# Shaping a nanobody against a PrtN family protein

A tyrosine, with its flat ring and hydrogen-bonding hydroxyl, sits on a helix near the end of the target, a pyocin activator PrtN family protein from Xanthomonadaceae. The binder is a nanobody of 113 residues.

Target sequence: MCVAEPAASPLGPTPEALEDLLTRDLLRTYGPLIGQEELWRALGYSSLDAFRQAQLRGTVPVRVFAVENRRGKFALAQDVANWLAHQYRRSGGDRLFTFSSTQ

Starting nanobody: QVQLVESGGGLVQPGRSLRLSCAASGYGGNFALAAWYRQAPGKQRELVASIFLSGGSGYADSVKGRFTISRDNGKNTVYLQMNSLKPEDTAVYYCNVIVNDYWGQGTQVTVSS

The two are predicted to dock like this:
């Protein structure tokens, strides 16, 4: 969806710019791995139990894996950022930032 | 269990200001991307402003220069400062964390003489 700016604007975004911003934001907050206690909140689940049920059903939207000598499950901050960028674009969010795609 | 509570709405004259707040109860400031939406009677809900955890923000063209989104990481609260309000800003304002599972009841903003 276009913003009101011209389609040929120099501010015409690429999808990598949004994912890069979100990745930097998540890396600053969590580092490269987001652990289970923070992961379900970052993915928007209402509780740890809801997250665990989604894992059992195979509906968690990012790859979740164990890390040697660590409790619980993890996801890459990059994968979470990419997924959030996708959700944001569905809500029309790419019209709000300088990096929206041209039609 | 997780609730988003919007507040700060009201009836104001054109040209005046309001500041909306959105507090997340139950869980903390792990939301990487938060936003304000609004819905006027008979219209679809529209995205107004967004903010990253780090503070980067974006705005709809209709509100650029008048509205400012901000957040307080220590309070897990997102704000919308609305200046130079116009009658077309009249709507129920909602906050959301972009994953669609958490909607509050909203706060009414009415801009009228």
């Amino acid at each position: 969806m276009c913003v009101a700016e011209p389609a040929a604007s120099p501010l015409g975004p690429t999808p990598e710019a949004l994912e890069d911003l979100l990745t930097r934001d998540l890396l600053r907050t969590y580092g490269p791995l987001i652990g289970q206690e923070e992961l379900w909140r970052a993915l928007g689940y209402s509780s740890l139990d809801a997250f665990r049920q989604a894992q059992l059903r195979g509906t968690v939207p990012v790859r979740v894996f164990a890390v040697e000598n660590r409790r619980g499950k993890f996801a890459l901050a990059q994968d979470v950022a990419n997924w959030l960028a996708h959700q944001y674009r569905r809500s029309g969010g790419d019209r709000l930032f300088t990096f929206s795609s041209t039609q | 269990q997780v609730q988003l509570v919007e507040s700060g709405g009201g009836l104001v004259q054109p040209g005046r200001s309001l500041r909306l707040s959105c507090a997340a109860s139950g869980y903390g400031g792990n939301f990487a991307l938060a936003a304000w939406y609004r819905q006027a009677p008979g219209k679809q809900r529209e995205l107004v402003a967004s903010i990253f955890l780090s503070g980067g923000s974006g705005y709809a063209d209709s509100v650029k220069g008048r509205f400012t989104i901000s957040r307080d990481n220590g309070k897990n609260t997102v704000y919308l400062q609305m200046n130079s309000l116009k009658p077309e800003d009249t709507a129920v304002y909602y906050c959301n964390v972009i994953v669609n599972d958490y909607w509050g009841q909203g706060t009414q903003v009415t801009v009228s003489s």

All structures and binding effects here are computed, not measured. Residues are numbered sequentially along each chain, without an antibody numbering scheme. Every replacement is in the nanobody, and each candidate is built from the best design so far. At first that is the starting sequence, which cannot be placed reliably on the target.

## S50V and G58Y

Does the candidate with S50V and G58Y lose affinity for the target?

Prediction: No, affinity is about the same. In CDR2, valine removes a hydroxyl and tyrosine adds a ring where there was no side chain. The binding position remains uncertain, so neither can be assigned contacts. The starting design stays.

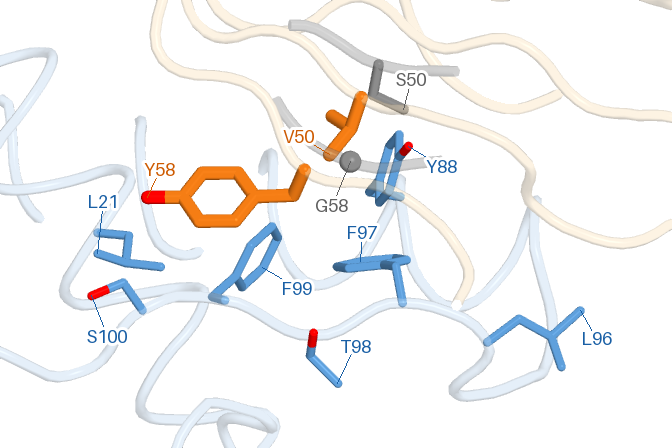
S50V and G58Y near target L21, Y88 and L96 to S100, with old side chains gray, new ones orange and target residues blue. Here and below, any dashes link polar atoms that lie close in one sampled model; the discussion ignores those that don't recur across predictions.

## F31Y and L53Y

Is the candidate with F31Y and L53Y better, worse or the same at binding?

Prediction: About the same. F31Y adds a hydroxyl to a CDR1 ring, and L53Y makes a CDR2 side chain aromatic. Both offer new hydrogen bonds, but no dependable pose emerges, and neither is kept.

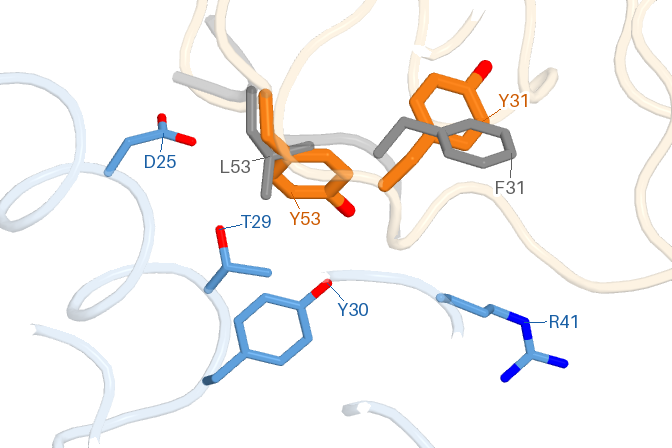
F31Y and L53Y with target D25, T29, Y30 and R41.

## Y59W and I98W

Where does the candidate with Y59W and I98W land relative to the best design so far?

Prediction: On par. Tryptophans in CDR2 and CDR3 supply more surface to bury, yet the nanobody still finds no clear seat. Both are set aside.

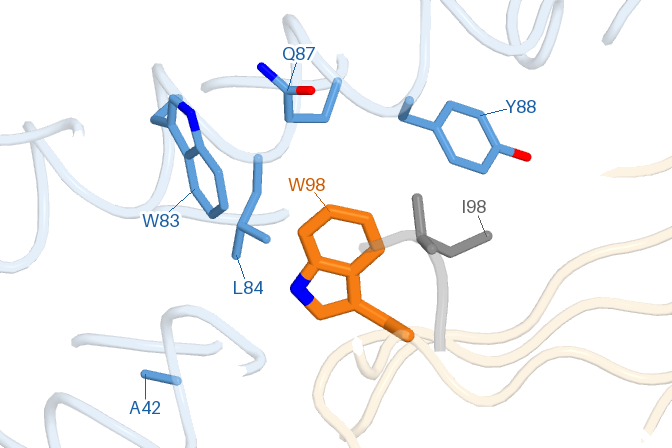
I98W with target A42, W83, L84, Q87 and Y88.

## S50W and G58Y

Do S50W and G58Y together cost affinity?

Prediction: No, affinity is roughly preserved. Two of the smallest residues in CDR2 become large aromatics, and the placement is as doubtful as before. With no defined interface, a tie says little about whether these positions have room. The starting design stays.

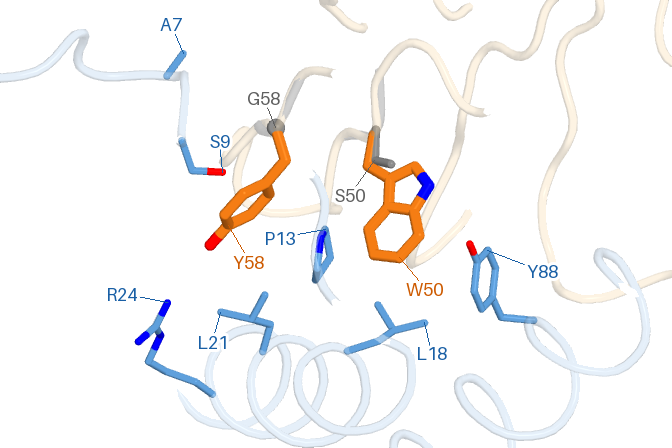
S50W and G58Y with target L18, L21, R24 and Y88, the old binder laid onto the new pose.

## S50L and V99D

Do S50L and V99D make binding better, worse or no different?

Prediction: Worse. Leucine makes CDR2 more hydrophobic, while aspartate puts a negative charge in CDR3. Burying an unpaired charge is generally costly, but neither design has a trustworthy pose in which to check that idea. The pair is dropped.

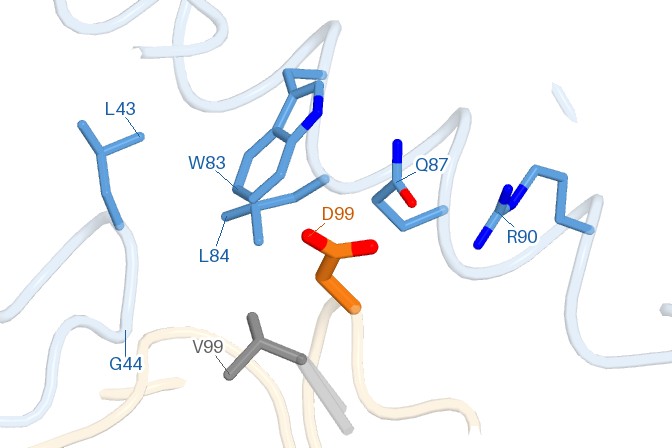
V99D with target L43, G44, W83, L84, Q87 and R90.

## A32K and F52W

Where do A32K and F52W place the nanobody against the best design so far?

Prediction: Below it. A long, charged lysine replaces a small CDR1 alanine, and the CDR2 ring grows larger. There are no reliable contacts to explain the decline, and neither replacement goes forward.

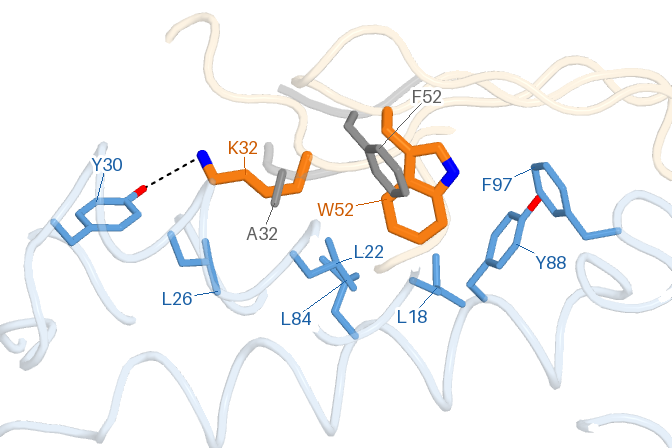
A32K and F52W with target L18, L22, L26, Y30, L84, Y88 and F97.

## L53Y and S54R

Is affinity lost with L53Y and S54R?

Prediction: Yes, affinity falls. These CDR2 neighbors both grow, and one gains a positive charge. L53Y was part of an earlier tie, which casts some suspicion on the arginine or the combination, but the unresolved pose leaves the cause open. The starting design stays.

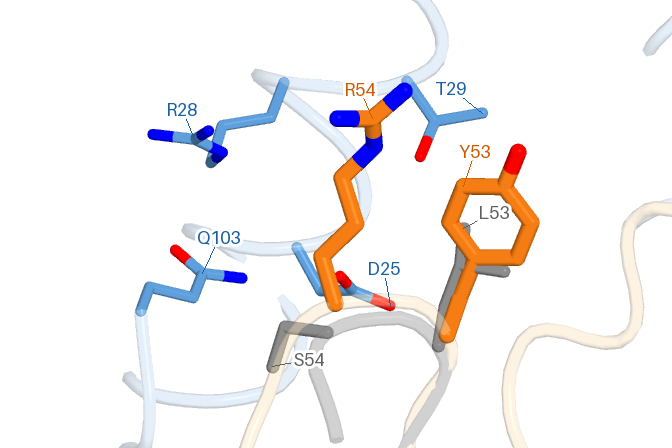
L53Y and S54R with target D25, R28, T29 and Q103.

## Y27W, S54R and Y59F

Is the candidate with Y27W, S54R and Y59F a better, worse or equal binder?

Prediction: About equal. The CDR1 ring grows, a CDR2 ring loses its hydroxyl, and arginine returns, again without a settled pose. S54R therefore does not lower the prediction in every combination. None of the three is kept.

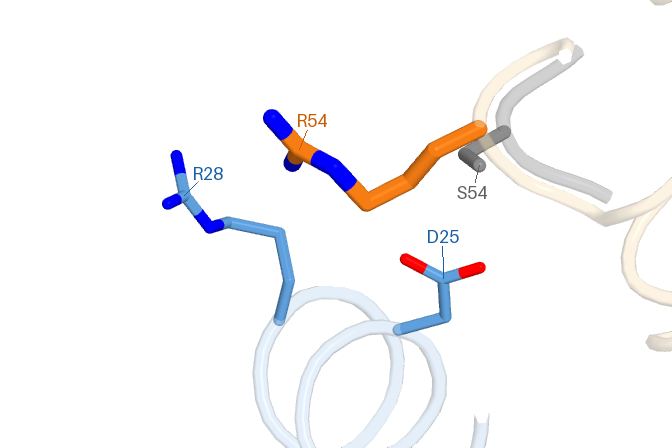
S54R with target D25 and R28.

## G56I, Y59L and V99G

Where does the candidate with G56I, Y59L and V99G stand relative to the best design so far?

Prediction: Above it. A credible pose now appears. In CDR2, the new I56 rests against target F99, a natural pairing of hydrophobic side chains, and L59 brushes target L96, F97 and T98. In CDR3, G99 lightly meets target G44 and W83.

The isoleucine may provide an anchor while glycine lets CDR3 sit closer, but their shares cannot be separated. All three replacements are carried forward.

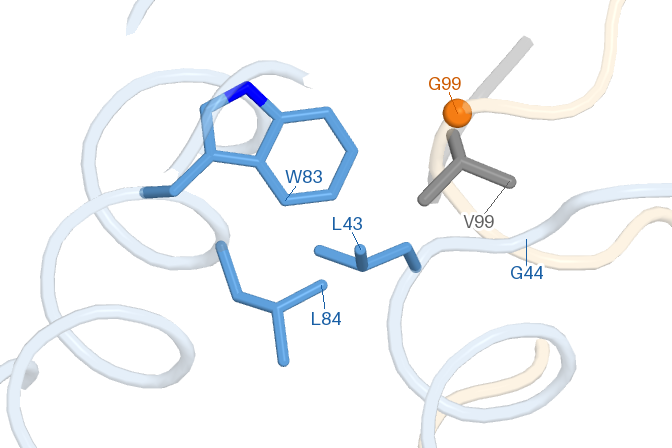
V99G with target L43, G44, W83 and L84.

## Y27D, F52V and S54R

Does the nanobody lose affinity with Y27D, F52V and S54R?

Prediction: Yes, affinity is lost, and the pose becomes unreliable. Beforehand, Y27 in CDR1 lies against target R41. In CDR2, F52 nestles among target L18, L21, L22, D25 and F99, while S54 hydrogen-bonds to target D25 through both backbone and side chain.

Valine probably cannot fill the ring's space. Aspartate and arginine look like charge partners for target R41 and D25, but that does not rescue the combination. All three are discarded.

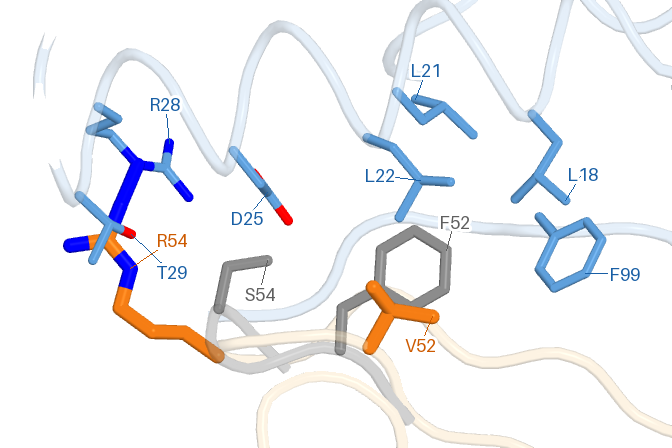
F52V and S54R with target L18, L21, L22, D25, R28, T29 and F99.

## G29Q and G58N

Is binding better, worse or the same with G29Q and G58N?

Prediction: Worse. G29 in CDR1 only grazes target R41, and G58 in CDR2 skims target F97, T98 and F99. With polar side chains added, the nanobody loses its defined position. Either glycine may allow a close approach or a backbone turn that other residues resist. Both glycines stay.

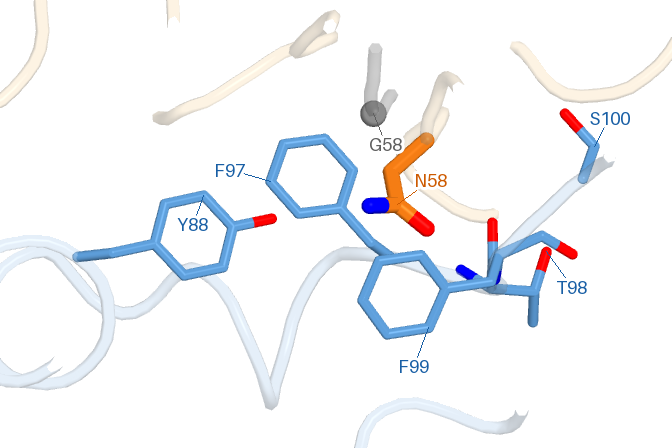
G58N with target Y88 and F97 to S100.

## S57T and L59Y

Where does the candidate with S57T and L59Y land against the best design so far?

Prediction: On par. In CDR2, S57 has a backbone-to-backbone hydrogen bond with target S100, whereas T57 merely brushes target F97. Y59 lightly touches target R95 and L96, hardly more engaged than the leucine.

The pose shifts. Framework L47 moves from target F97 to L96, F52 moves from target F99 to F97, and L53 trades contact with target T29 for a backbone hydrogen bond to target D25. Gains and losses seem to cancel, and the pair is not kept.

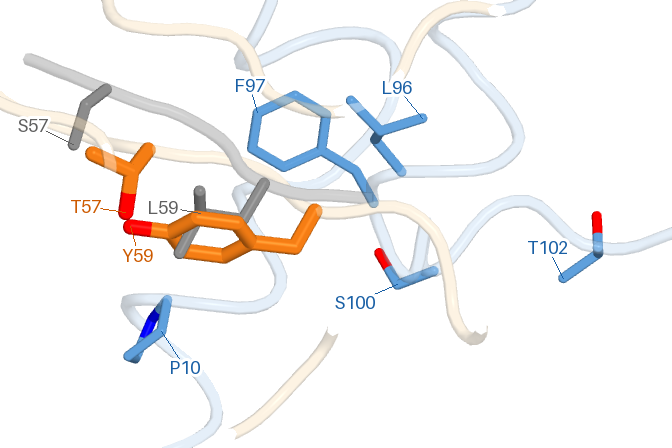
S57T and L59Y with target P10, L96, F97, S100 and T102.

## N30G and L33I

Do N30G and L33I reduce affinity for the target?

Prediction: No, affinity rises greatly. In CDR1, N30 only grazes target Y30, and its glycine successor has no steady contact. L33 sits loosely by target L22 and L84, whereas I33 fits firmly against target L22 and Y88. Isoleucine branches nearer the backbone, which may suit this hydrophobic surface, and glycine may help the loop adjust.

As the pose shifts, F52 reaches target Y88, G26 gains a backbone hydrogen bond to target R41, and L47 moves from target F97 to L96. L53 leaves target T29, and S54 loses its side-chain bond to target D25. The credit belongs to the pair, and both are carried forward.

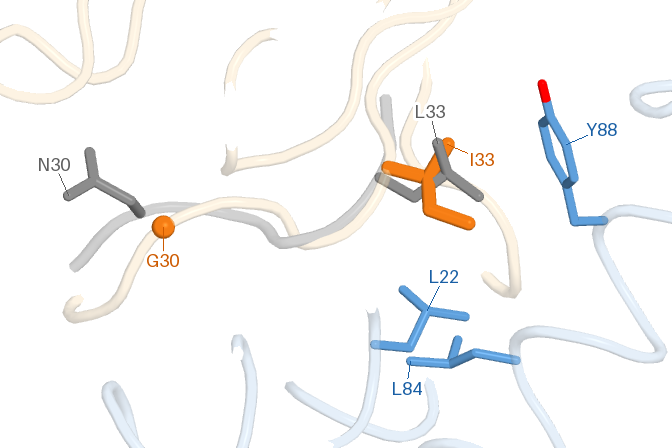
N30G and L33I with target L22, L84 and Y88, the old binder laid onto the new pose.

## I33L, L53P and G58L

Do I33L, L53P and G58L leave binding better, worse or unchanged?

Prediction: Far worse. No reliable pose survives. The replacements disturb I33 against target L22 and Y88, L53 against target D25, and G58 beside target L96 and F97. Leucine at 33 was compatible with an earlier pose, so the reversal is unlikely to be the whole cause. Proline may distort CDR2, and a side chain at 58 may crowd the target. None is kept.

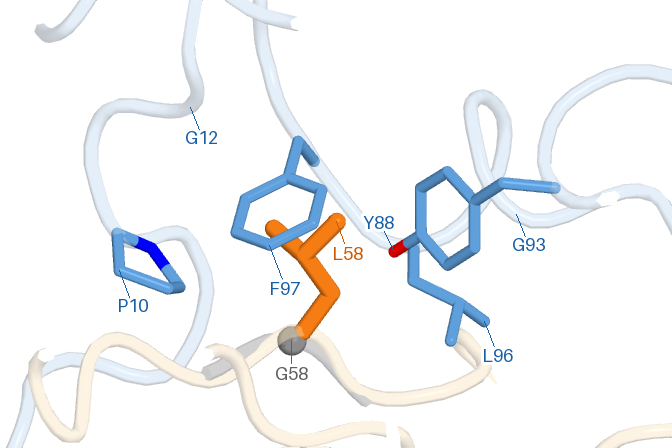
G58L with target Y88, G93, L96 and F97, the variant laid onto the earlier design's pose.

## Y27F and I98K

Where do Y27F and I98K put the nanobody relative to the best design so far?

Prediction: Far below it. The nanobody adopts a different pose. Y27 lies against target R41, but F27 only brushes target S46. In CDR3, I98 presses against target Q87 and Y88, while K98 lies against target Y88 and S91. A flexible, charged lysine may suit this helix face less well than compact isoleucine, though the missing hydroxyl at 27 could also matter. Both are dropped.

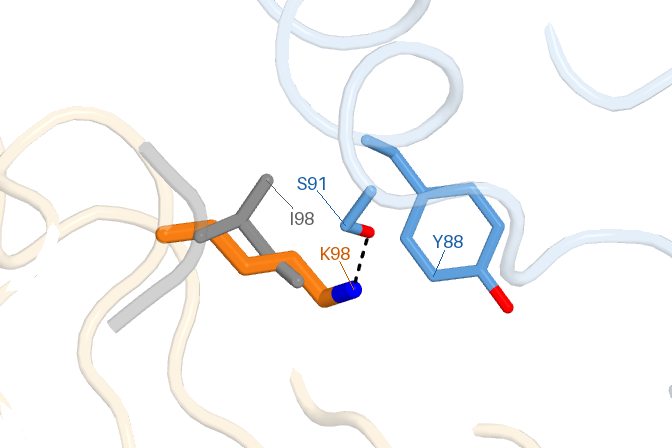
I98K with target Y88 and S91, the old binder laid onto the new pose.

## F52L and G99L

Does the candidate with F52L and G99L give up affinity?

Prediction: Yes, affinity declines. F52 spans target L18, L21, L22, Y88 and F97, while leucine retains only target L18 and L21. In CDR3, G99 lightly touches target L43, G44, W83 and Q87, and L99 makes firmer contact with target W83, L84 and Q87. The pose shifts, moving I56 from target F97 to F99.

The added CDR3 contact may fail to repay the lost ring, or may itself displace the nanobody. Neither replacement is kept.

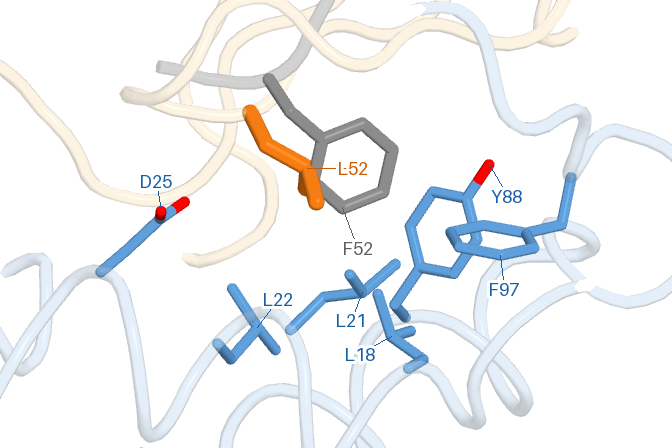
F52L with target L18, L21, L22, D25, Y88 and F97.

## G28I and D101G

Is the candidate with G28I and D101G better, worse or the same at binding?

Prediction: Better. Position 28 in CDR1 has no steady target contact before or after. In CDR3, D101 has a backbone-to-backbone hydrogen bond with target G44, which G101 gives up. These local contacts do not explain the gain.

The benefit may come from a shift in pose. Framework Q1 meets target S47, G30 forms a backbone hydrogen bond to target Y30, and F31 settles against target R41. Meanwhile G26 loses its bond to target R41, and Y102 leaves target S46. Both replacements are carried forward.

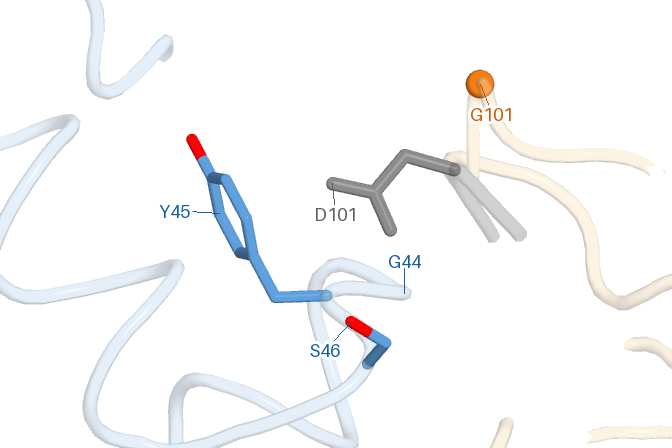
D101G with target G44, Y45 and S46.

## S50Q and G58I

Where does the candidate with S50Q and G58I fall relative to the best design so far?

Prediction: Far below it. In CDR2, S50 both touches and hydrogen-bonds to target Y88, while G58 skims target L96 and F97. After the replacements, the pose is no longer dependable. Glutamine may be too long to reproduce serine's bond, and isoleucine may not fit beside the target loop. Neither is kept.

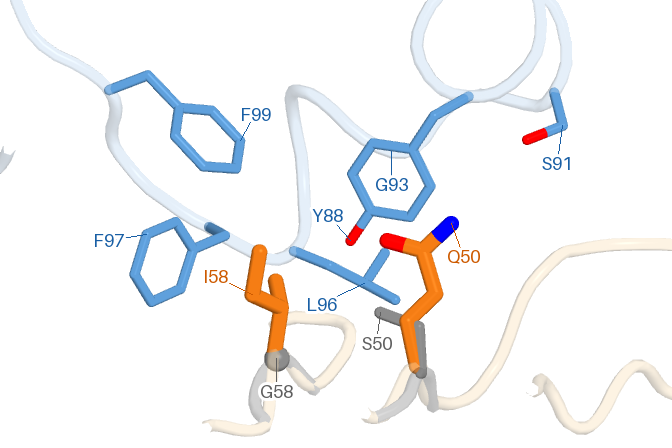
S50Q and G58I with target Y88, S91, G93, L96, F97 and F99, the variant laid onto the earlier design's pose.

## The best design overall

The best design carries G28I, N30G, L33I, G56I, Y59L, V99G and D101G. It is predicted to bind far better than the starting nanobody, with a confidently modelled interface.

Final nanobody: QVQLVESGGGLVQPGRSLRLSCAASGYIGGFAIAAWYRQAPGKQRELVASIFLSGISGLADSVKGRFTISRDNGKNTVYLQMNSLKPEDTAVYYCNVIGNGYWGQGTQVTVSS

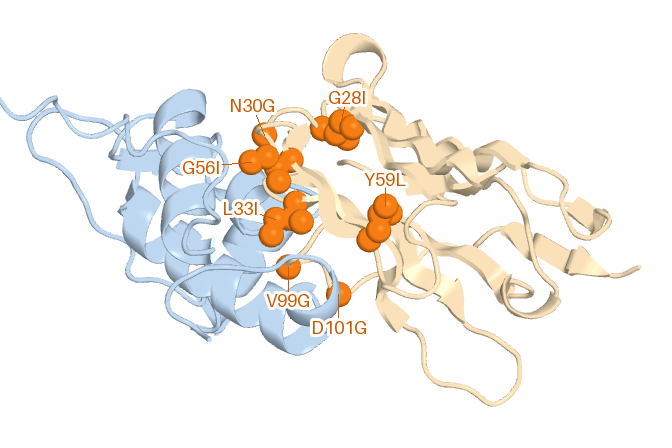
The final complex, with the target pale blue, the binder pale orange and side chains that differ from the start as orange spheres.

## What this target wants

The predictions favor a close hydrophobic fit around target Y88 and the helix bearing target L18, L21 and L22. The nanobody supplies an aromatic ring at 52, branched isoleucines at 33 and 98, and a small hydroxyl at 50 that bonds to the target tyrosine. Its I56 covers target L21 and F97, and L47 meets target L96.

Around this core, the modelled interface relies on backbone hydrogen bonds, from binder S54 to target D25, Y27 to target R41, G30 to target Y30, and V2 to target S46. Binder L53 also rests against target D25, F31 against target R41 and G44, and V2 against target W40.

The predictions favor keeping glycine at binder positions 58 and 99. Once a pose exists, every candidate with a side chain at either position fares worse. They also discourage shrinking F52, lengthening S50, placing proline at 53 or adding charge at 98. Because every replacement comes with at least one other, these preferences remain inferences from combinations.